The starting design is a nanobody that lies against a mostly helical face of its target, a TIGR02444 family protein from Saccharophagus degradans.

Target sequence: MSEVAGSGLWQKSLWESVLDSYSKPTVEQLSLAWQDQYGANVTLMLWCVWLQRENICLSKDVLQDVVATIKEVEDATLWPLRRARAALYDLSVITRVQQQLVKKQVLAAELSIEKILVHKLQDVTQKYIEVMRDVEAPLQLEDYLQSLAMPNAAMCAQEYLALAE

Starting nanobody: EVQLLESGGGLVQPGGSLRLSCAASGRTPKGLGMAWFRQAPGKERELVSEIRPSGSTNYADSVKGRFTISRDNSKNTLYLQMNSLKPEDTAVYYCNAQFWSYFLDTEYWGQGTLVTVSS

Predicted starting complex, target first:
């Protein structure tokens, strides 16, 4: 049986949506800038984009639980790995060939963890769709950006959504 | 998409000089390292020189003292000043750039510029 997206709950899986959006250079650039400046989580931003594009209405309370879980995993795994991968470019004691070999392995580990987190986000989304009805003010990207104290969060969210399409 | 465009290659006499340029166009989200490689006919591609993110440089033994790598970050351009050229320096020279990315391992190569050193 194909891993079709949620039996009609959405058209694209979250992972496919994340990859499609992030492959756009403007989305990548803005994502990295906001990560560096405001601590924005790229996967969480793209999750919010996916929710809005798929017309998935979740309570804003879901955001805090998801953010805490994602941050715990990222702080323990992804941030140390990203720091190590970045450091490889300045190690003078290793050859370029050795650098490339290690870099590929570190990136592969990062991507495996990202995929696990993305699948978890999708599973949590499916669970909440089954129990939530008539959400009056559904979670939007703007809400996540506001939680980071980002100035002009509404305008920034509108821009990011447009670029991600 | 980052594109690397080399220029400055050509035919030169032994003992002559050339200056190669590599202009990076497109978006460069985080400048990491840039390098020059070369490949002579029938040989493996080899590192000629590189600039690491810290600004430190490295040179192949065969070119030390003759070649100088530099970068103009304001123009996103890498240079290789090649002096005292020898027939053994004849090769296609390639620009290489490495950029950190969140989901992708991004390394880019130019198309190459031919340097021929002959009498």
């Amino acid at each position: 049986m194909s891993e079709v997206a949620g039996s009609g709950l959405w058209q694209k899986s979250l992972w496919e949506s994340v990859l499609d959006s992030y492959s756009k250079p403007t989305v990548e650039q803005l994502s990295l800038a906001w990560q560096d400046q405001y601590g924005a989580n790229v996967t969480l931003m793209l999750w919010c984009v996916w929710l809005q594009r798929e017309n998935i209405c979740l309570s804003k309370d879901v955001l805090q639980d998801v953010v805490a879980t994602i941050k715990e995993v990222e702080d323990a795994t992804l941030w140390p790995l990203r720091r190590a991968r970045a450091a490889l470019y300045d190690l003078s004691v290793i050859t370029r060939v050795q650098q490339q070999l290690v870099k590929k392995q570190v990136l592969a580990a990062e991507l495996s963890i990202e995929k696990i987190l993305v699948h978890k986000l999708q599973d949590v989304t499916q669970k909440y769709i089954e129990v939530m009805r008539d959400v009056e003010a559904p979670l939007q990207l703007e809400d996540y950006l506001q939680s980071l104290a980002m100035p002009n969060a509404a305008m920034c969210a509108q821009e990011y959504l447009a670029l991600a399409e | 998409e980052v594109q690397l465009l080399e220029s400055g290659g050509g035919l030169v006499q032994p003992g002559g000089s050339l200056r190669l340029s590599c202009a990076a166009s497109g978006r460069t989200p985080k400048g990491l390292g840039m390098a020059w490689f070369r490949q002579a006919p029938g040989k493996e591609r080899e590192l000629v020189s590189e600039i690491r993110p810290s600004g430190s440089t490295n040179y192949a033994d065969s070119v030390k003292g003759r070649f100088t790598i530099s970068r103009d970050n304001s123009k996103n351009t890498l240079y290789l000043q090649m002096n005292s050229l020898k027939p053994e320096d004849t090769a296609v020279y390639y620009c290489n750039a490495q950029f950190w990315s969140y989901f992708l391992d991004t390394e880019y190569w130019g198309q190459g510029t031919l340097v021929t050193v002959s009498s």

Residues are numbered sequentially along each chain, not by an antibody scheme. The binder's CDR3 reaches between target Tyr22 and Arg82, CDR2 sits by Asp90, CDR1 touches Glu28, and binder Glu50 and Glu107 both pair with target Arg96. Every structure and binding effect here is computed, and however plausible, none has been measured. Each step modifies the best design so far, called the reference.

The first step changes binder Tyr102 to Phe and Asp105 to Phe. The tyrosine lies against target Tyr22 and hydrogen bonds to Arg82 and Glu114, while the aspartate pairs with target Lys103. Introducing these replacements lowers predicted affinity, so the reference stays. No reliable pose emerges. Both remove polar groups, and either could be responsible.

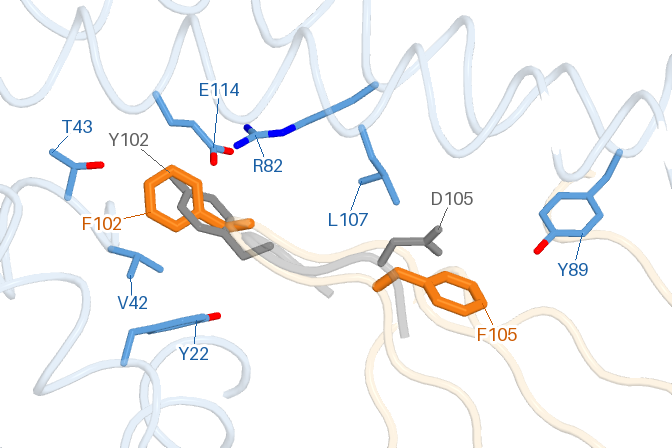
Tyr102 to Phe and Asp105 to Phe near target Tyr22, Arg82 and Glu114, with old side chains gray, new ones orange and target residues blue. In every panel, a dashed line is a polar contact in that particular model; the discussion ignores those that don't recur across predictions.

Next comes binder Tyr102 to Asn, removing a ring that also touches target Gln35 and Val42. The model expects binding to rise sharply, and this becomes the reference. Asn102 hydrogen bonds to target Gln35 and, through its backbone, to Arg85. Binder Trp100 trades target Leu32 for Tyr89, and binder Leu104 reaches target Tyr22. The smaller polar residue probably lets the loop settle better.

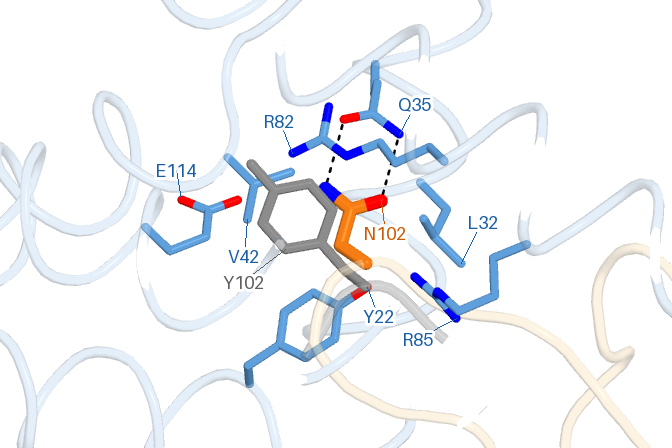
Tyr102 to Asn, with target Gln35, Arg82 and Arg85.

Binder Glu50 to Gln alters a salt bridge partner of target Arg96. The binder is expected to bind far less tightly, and the replacement is dropped. Gln50 only grazes Arg96, and binder Gln98 and Trp100 lose contacts too. Since the shape is nearly unchanged, the negative charge is likely what matters.

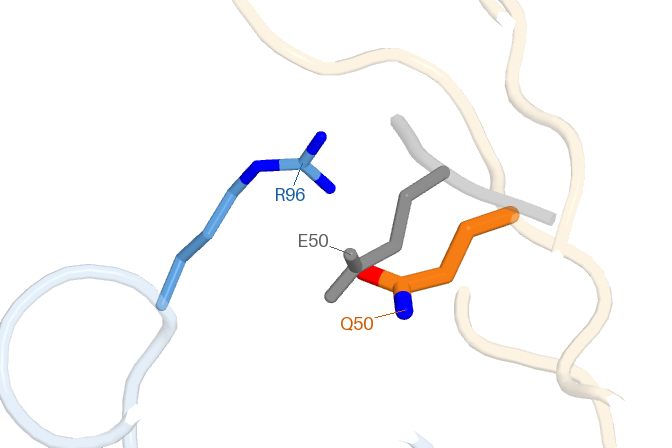
Glu50 to Gln, with target Arg96.

Binder Arg52 to Trp replaces a side chain resting against target Asp90 and Ser92. Predicted affinity goes down steeply, and Arg52 stays. The model cannot place this variant with confidence. A rigid, neutral ring may suit this polar loop poorly.

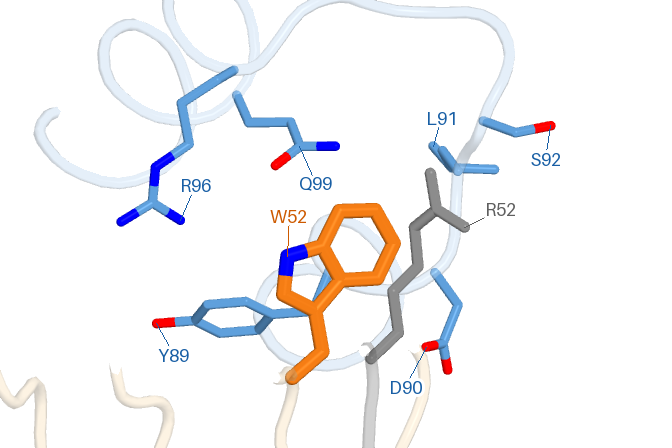
Arg52 to Trp, with target Asp90, Leu91 and Ser92.

The next step combines binder Arg27 to His and Pro53 to Thr. The arginine touches target Pro25 and Gln29 and pairs with Glu28; the proline touches target Tyr89 and Asp90. The computed effect is a reduction in binding, and neither is kept. His27 retains only Gln29, while Thr53 gains hydrogen bonds to Asp90. The lost salt bridge may outweigh them, though the replacements cannot be separated.

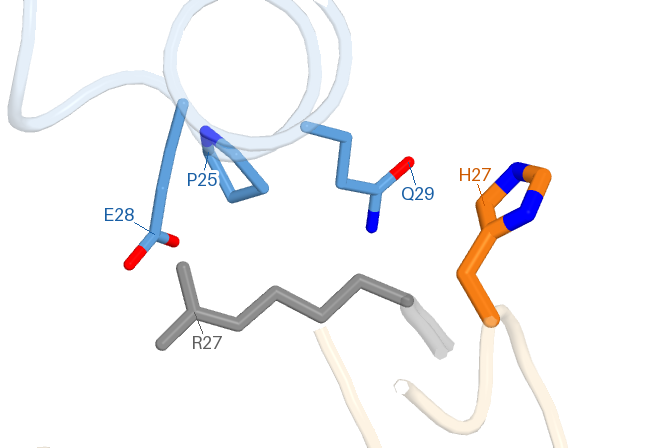
Arg27 to His, with target Pro25, Glu28 and Gln29.

Binder Phe103 to Ile changes a ring nestled among target Trp15, Val18, Tyr22, Leu111 and Glu114. Introducing it greatly decreases predicted affinity, so Phe103 remains. No trustworthy complex results. Isoleucine is also hydrophobic, but it is probably too short and branched to fill this pocket.

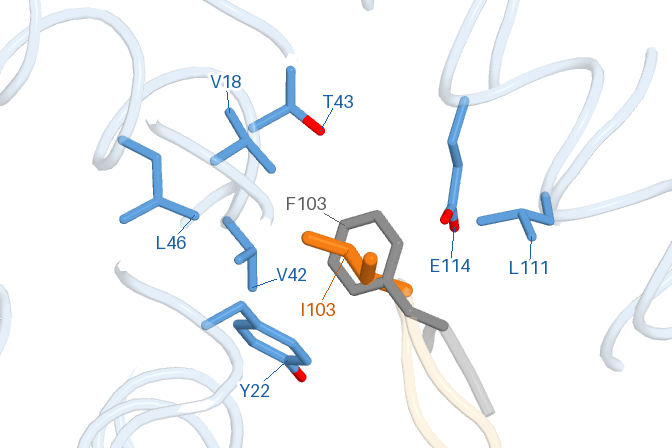
Phe103 to Ile, with target Val18, Tyr22 and Leu111.

Binder Ser101 to Thr and Asp105 to Ser come together. The serine hydrogen bonds to target Tyr22, Glu28 and Arg85. In the current reference, the aspartate pairs with target Arg85, hydrogen bonds to Tyr89 and touches Lys103. The model expects binding to fall a long way, and both are discarded. The pose is uncertain, but crowding at 101 and lost charge at 105 could each contribute.

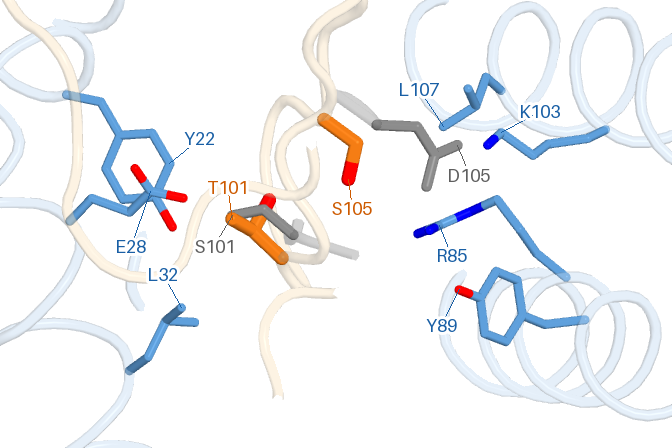
Ser101 to Thr and Asp105 to Ser, with target Tyr22, Glu28 and Arg85.

Binder Arg52 to Tyr revisits the contact with target Asp90 and Ser92. The binder is expected to bind much less tightly, and the reference stands. Again there is no dependable pose. Both aromatic replacements point to a need for arginine's flexibility or its positive charge near Asp90.

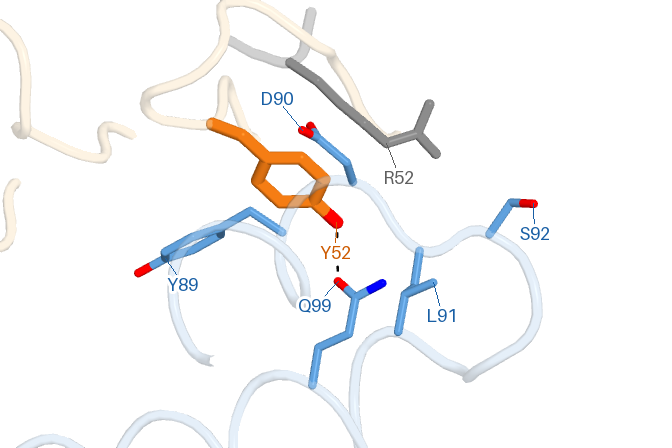
Arg52 to Tyr, with target Asp90, Leu91 and Ser92.

Another step makes binder Ser54 to Gln and Phe99 to Asn. Ser54 hydrogen bonds to target Asp90, and the backbone of Phe99 to target Tyr89. Modelled affinity drops heavily, so neither carries forward. The variant finds no convincing placement. Glutamine may be too long for serine's bond, or CDR3 may need the ring to hold its shape.

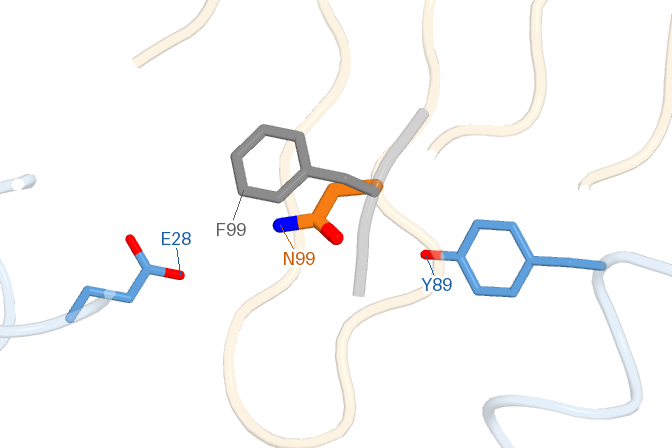
Phe99 to Asn, with the variant laid onto the earlier design's pose near target Glu28 and Tyr89.

Binder Leu32 to Arg is paired with Leu104 to Arg. Leu32 has no stable target contact at this point, and Leu104 leans on target Tyr22. The predicted effect is an improvement, and both enter the reference. Arg104 touches target Ser23 and forms a salt bridge with Glu28, while Arg32 shows no lasting contact. The new charge pair is a plausible cause, but neither replacement is tested alone.

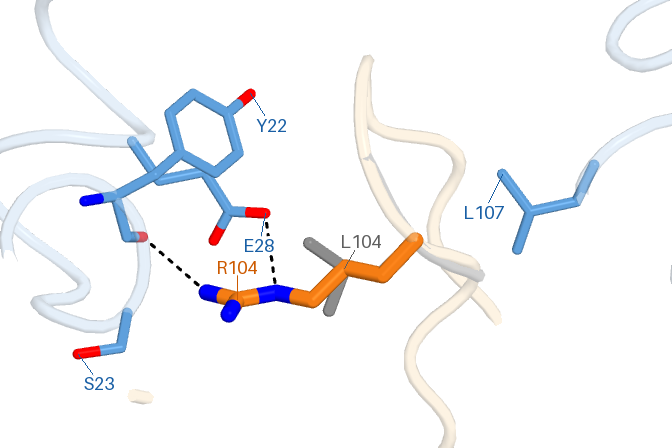
Leu104 to Arg, with target Tyr22, Ser23 and Glu28.

Binder Ser101 to Thr now appears alone, where serine fits against target Tyr22, Glu28 and Leu32 and bonds through its backbone to Arg85. Introducing it decreases predicted affinity, and serine stays. Thr101 keeps the other partners but loses Tyr22, and binder Phe103 loses target Trp15. The extra methyl group probably nudges the loop out of place.

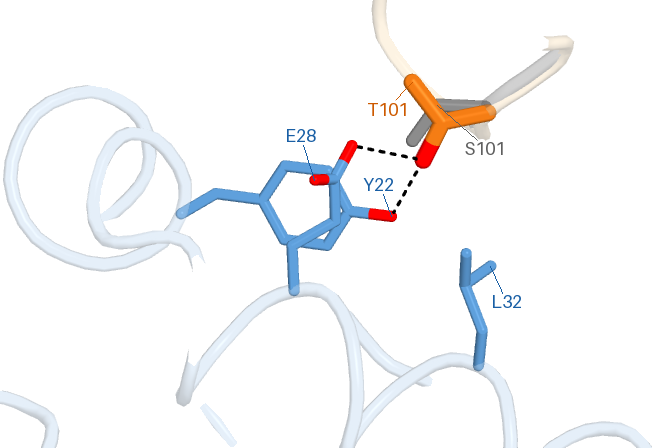
Ser101 to Thr, with target Tyr22, Glu28 and Leu32.

Binder Gly31 to Asn adds a side chain where there is no consistent target contact. The model expects binding to hold roughly level, and the reference is unchanged. Asn31 finds no regular partner either, which likely explains the result, although binder Arg27 gains a backbone hydrogen bond to target Gln29.

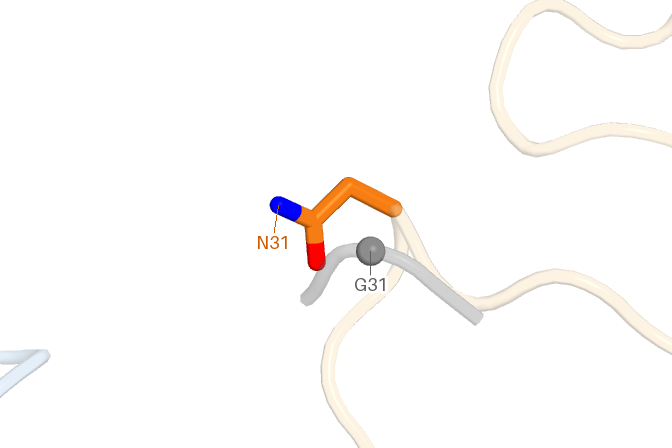
Gly31 to Asn, with no target residue close enough to draw.

The following step joins binder Asn102 to Gln with Asp105 to Ala. Here Asn102 hydrogen bonds to target Gln35 and Tyr22, and Asp105 engages target Arg85, Tyr89 and Lys103. The binder is expected to bind far less tightly, so both are rejected. The model settles on no clear pose. The longer amide, the missing carboxylate or both may be at fault.

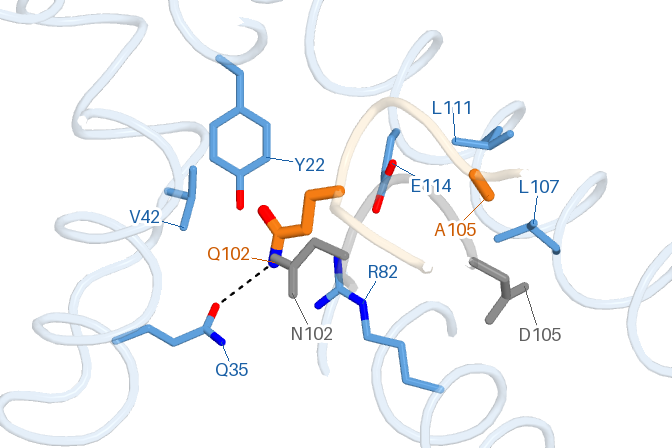
Asn102 to Gln and Asp105 to Ala, with target Tyr22, Gln35 and Arg82.

Binder Asp105 to Leu changes that partner of target Arg85, Tyr89 and Lys103 by itself. Computed affinity goes down sharply, and the aspartate is retained. No credible pose is found. Every variant lacking this carboxylate has fared worse, suggesting that the basic patch needs a negative charge.

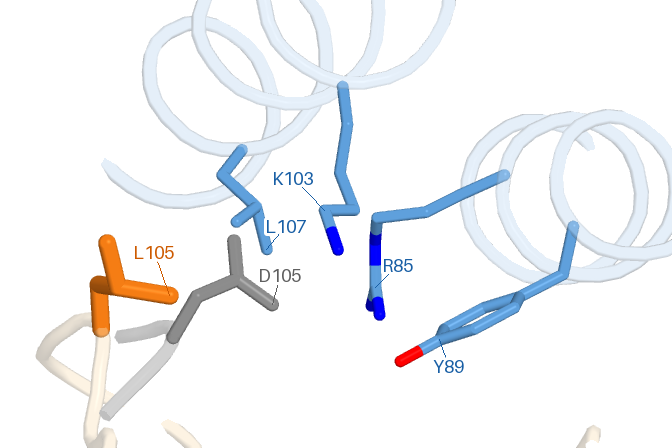
Asp105 to Leu, with target Arg85, Tyr89 and Lys103.

Binder Gln98 to Asn shortens a residue that touches target Tyr89 and Arg96 and hydrogen bonds to Gln99. The predicted effect is a reduction in binding, and Gln98 stays. Asn98 keeps only Tyr89, apparently falling short of the other two.

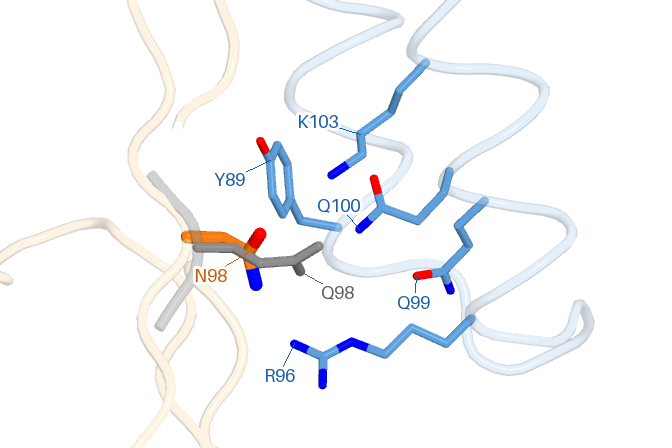
Gln98 to Asn, with target Tyr89, Arg96 and Gln99.

Binder Arg27 to Leu replaces a residue that now touches only target Gln29. Introducing it greatly lowers predicted affinity, and it is set aside. The pose becomes unreliable. So modest a contact does not explain the loss, though both leucine and the earlier histidine give up a full positive charge near target Glu28.

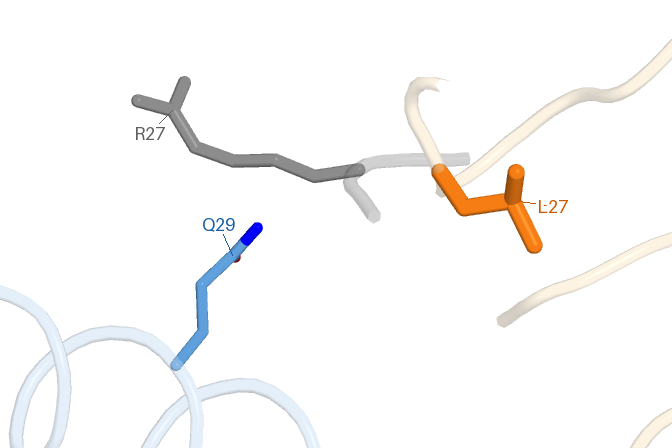
Arg27 to Leu, with the variant laid onto the earlier design's pose near target Gln29.

Binder Pro53 to His changes the ring resting against target Tyr89 and Asp90. The model expects binding to rise, and this becomes the reference. His53 makes a backbone hydrogen bond to Asp90. Binder Arg27 gains target Pro25 and Thr26, and binder Pro29 gains target Glu28, while binder Arg52, Ser54 and Trp100 each lose an interaction. Unlike proline, histidine has a backbone NH to donate, which may help. Yet Thr53 made such a bond in a variant that fared worse, so the bond alone is no guarantee.

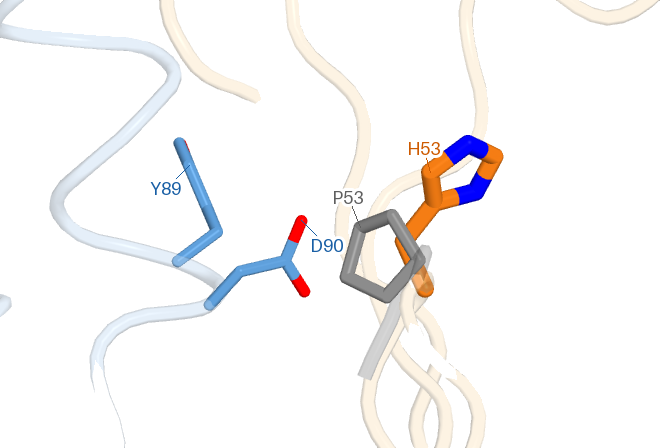
Pro53 to His, with target Tyr89 and Asp90.

This design is the best overall, carrying Leu32 to Arg, Pro53 to His, Tyr102 to Asn and Leu104 to Arg. It is predicted to bind far better than the start, with a confidently modelled interface in which binder Arg32 now pairs with target Asp90 and binder Lys30 with target Asp36.

Final nanobody: EVQLLESGGGLVQPGGSLRLSCAASGRTPKGRGMAWFRQAPGKERELVSEIRHSGSTNYADSVKGRFTISRDNSKNTLYLQMNSLKPEDTAVYYCNAQFWSNFRDTEYWGQGTLVTVSS

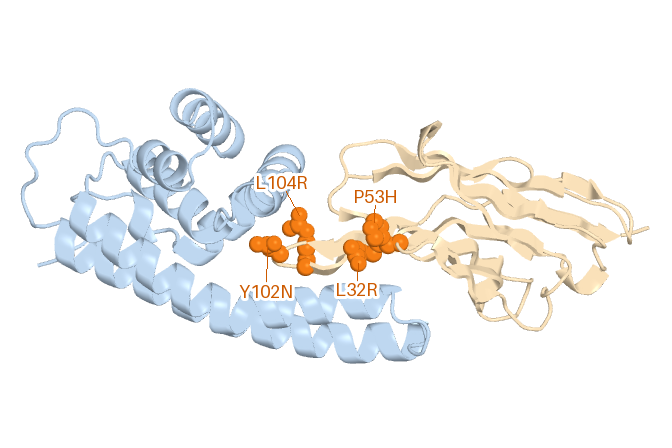
The whole final complex, with the target pale blue, the binder pale orange and side chains that differ from the start as orange spheres.

Against this target, the predictions favor an aromatic anchor surrounded by well-matched polar groups. Binder Phe103 fills the pocket by target Val18, Tyr22 and Leu111, with small polar Ser101 and Asn102 beside it and Gln98 long enough to reach target Gln99. Acids are favored at binder 50 and 105, facing target Arg96 and Arg85. Arginines are favored at binder 27 and 52 and, as a pair, at 32 and 104, around target Glu28 and Asp90, with histidine preferred to proline at 53. The predictions argue against neutralizing those acids, putting aromatics at 52 or leucine at 27, enlarging 101, or shortening 98 or 103.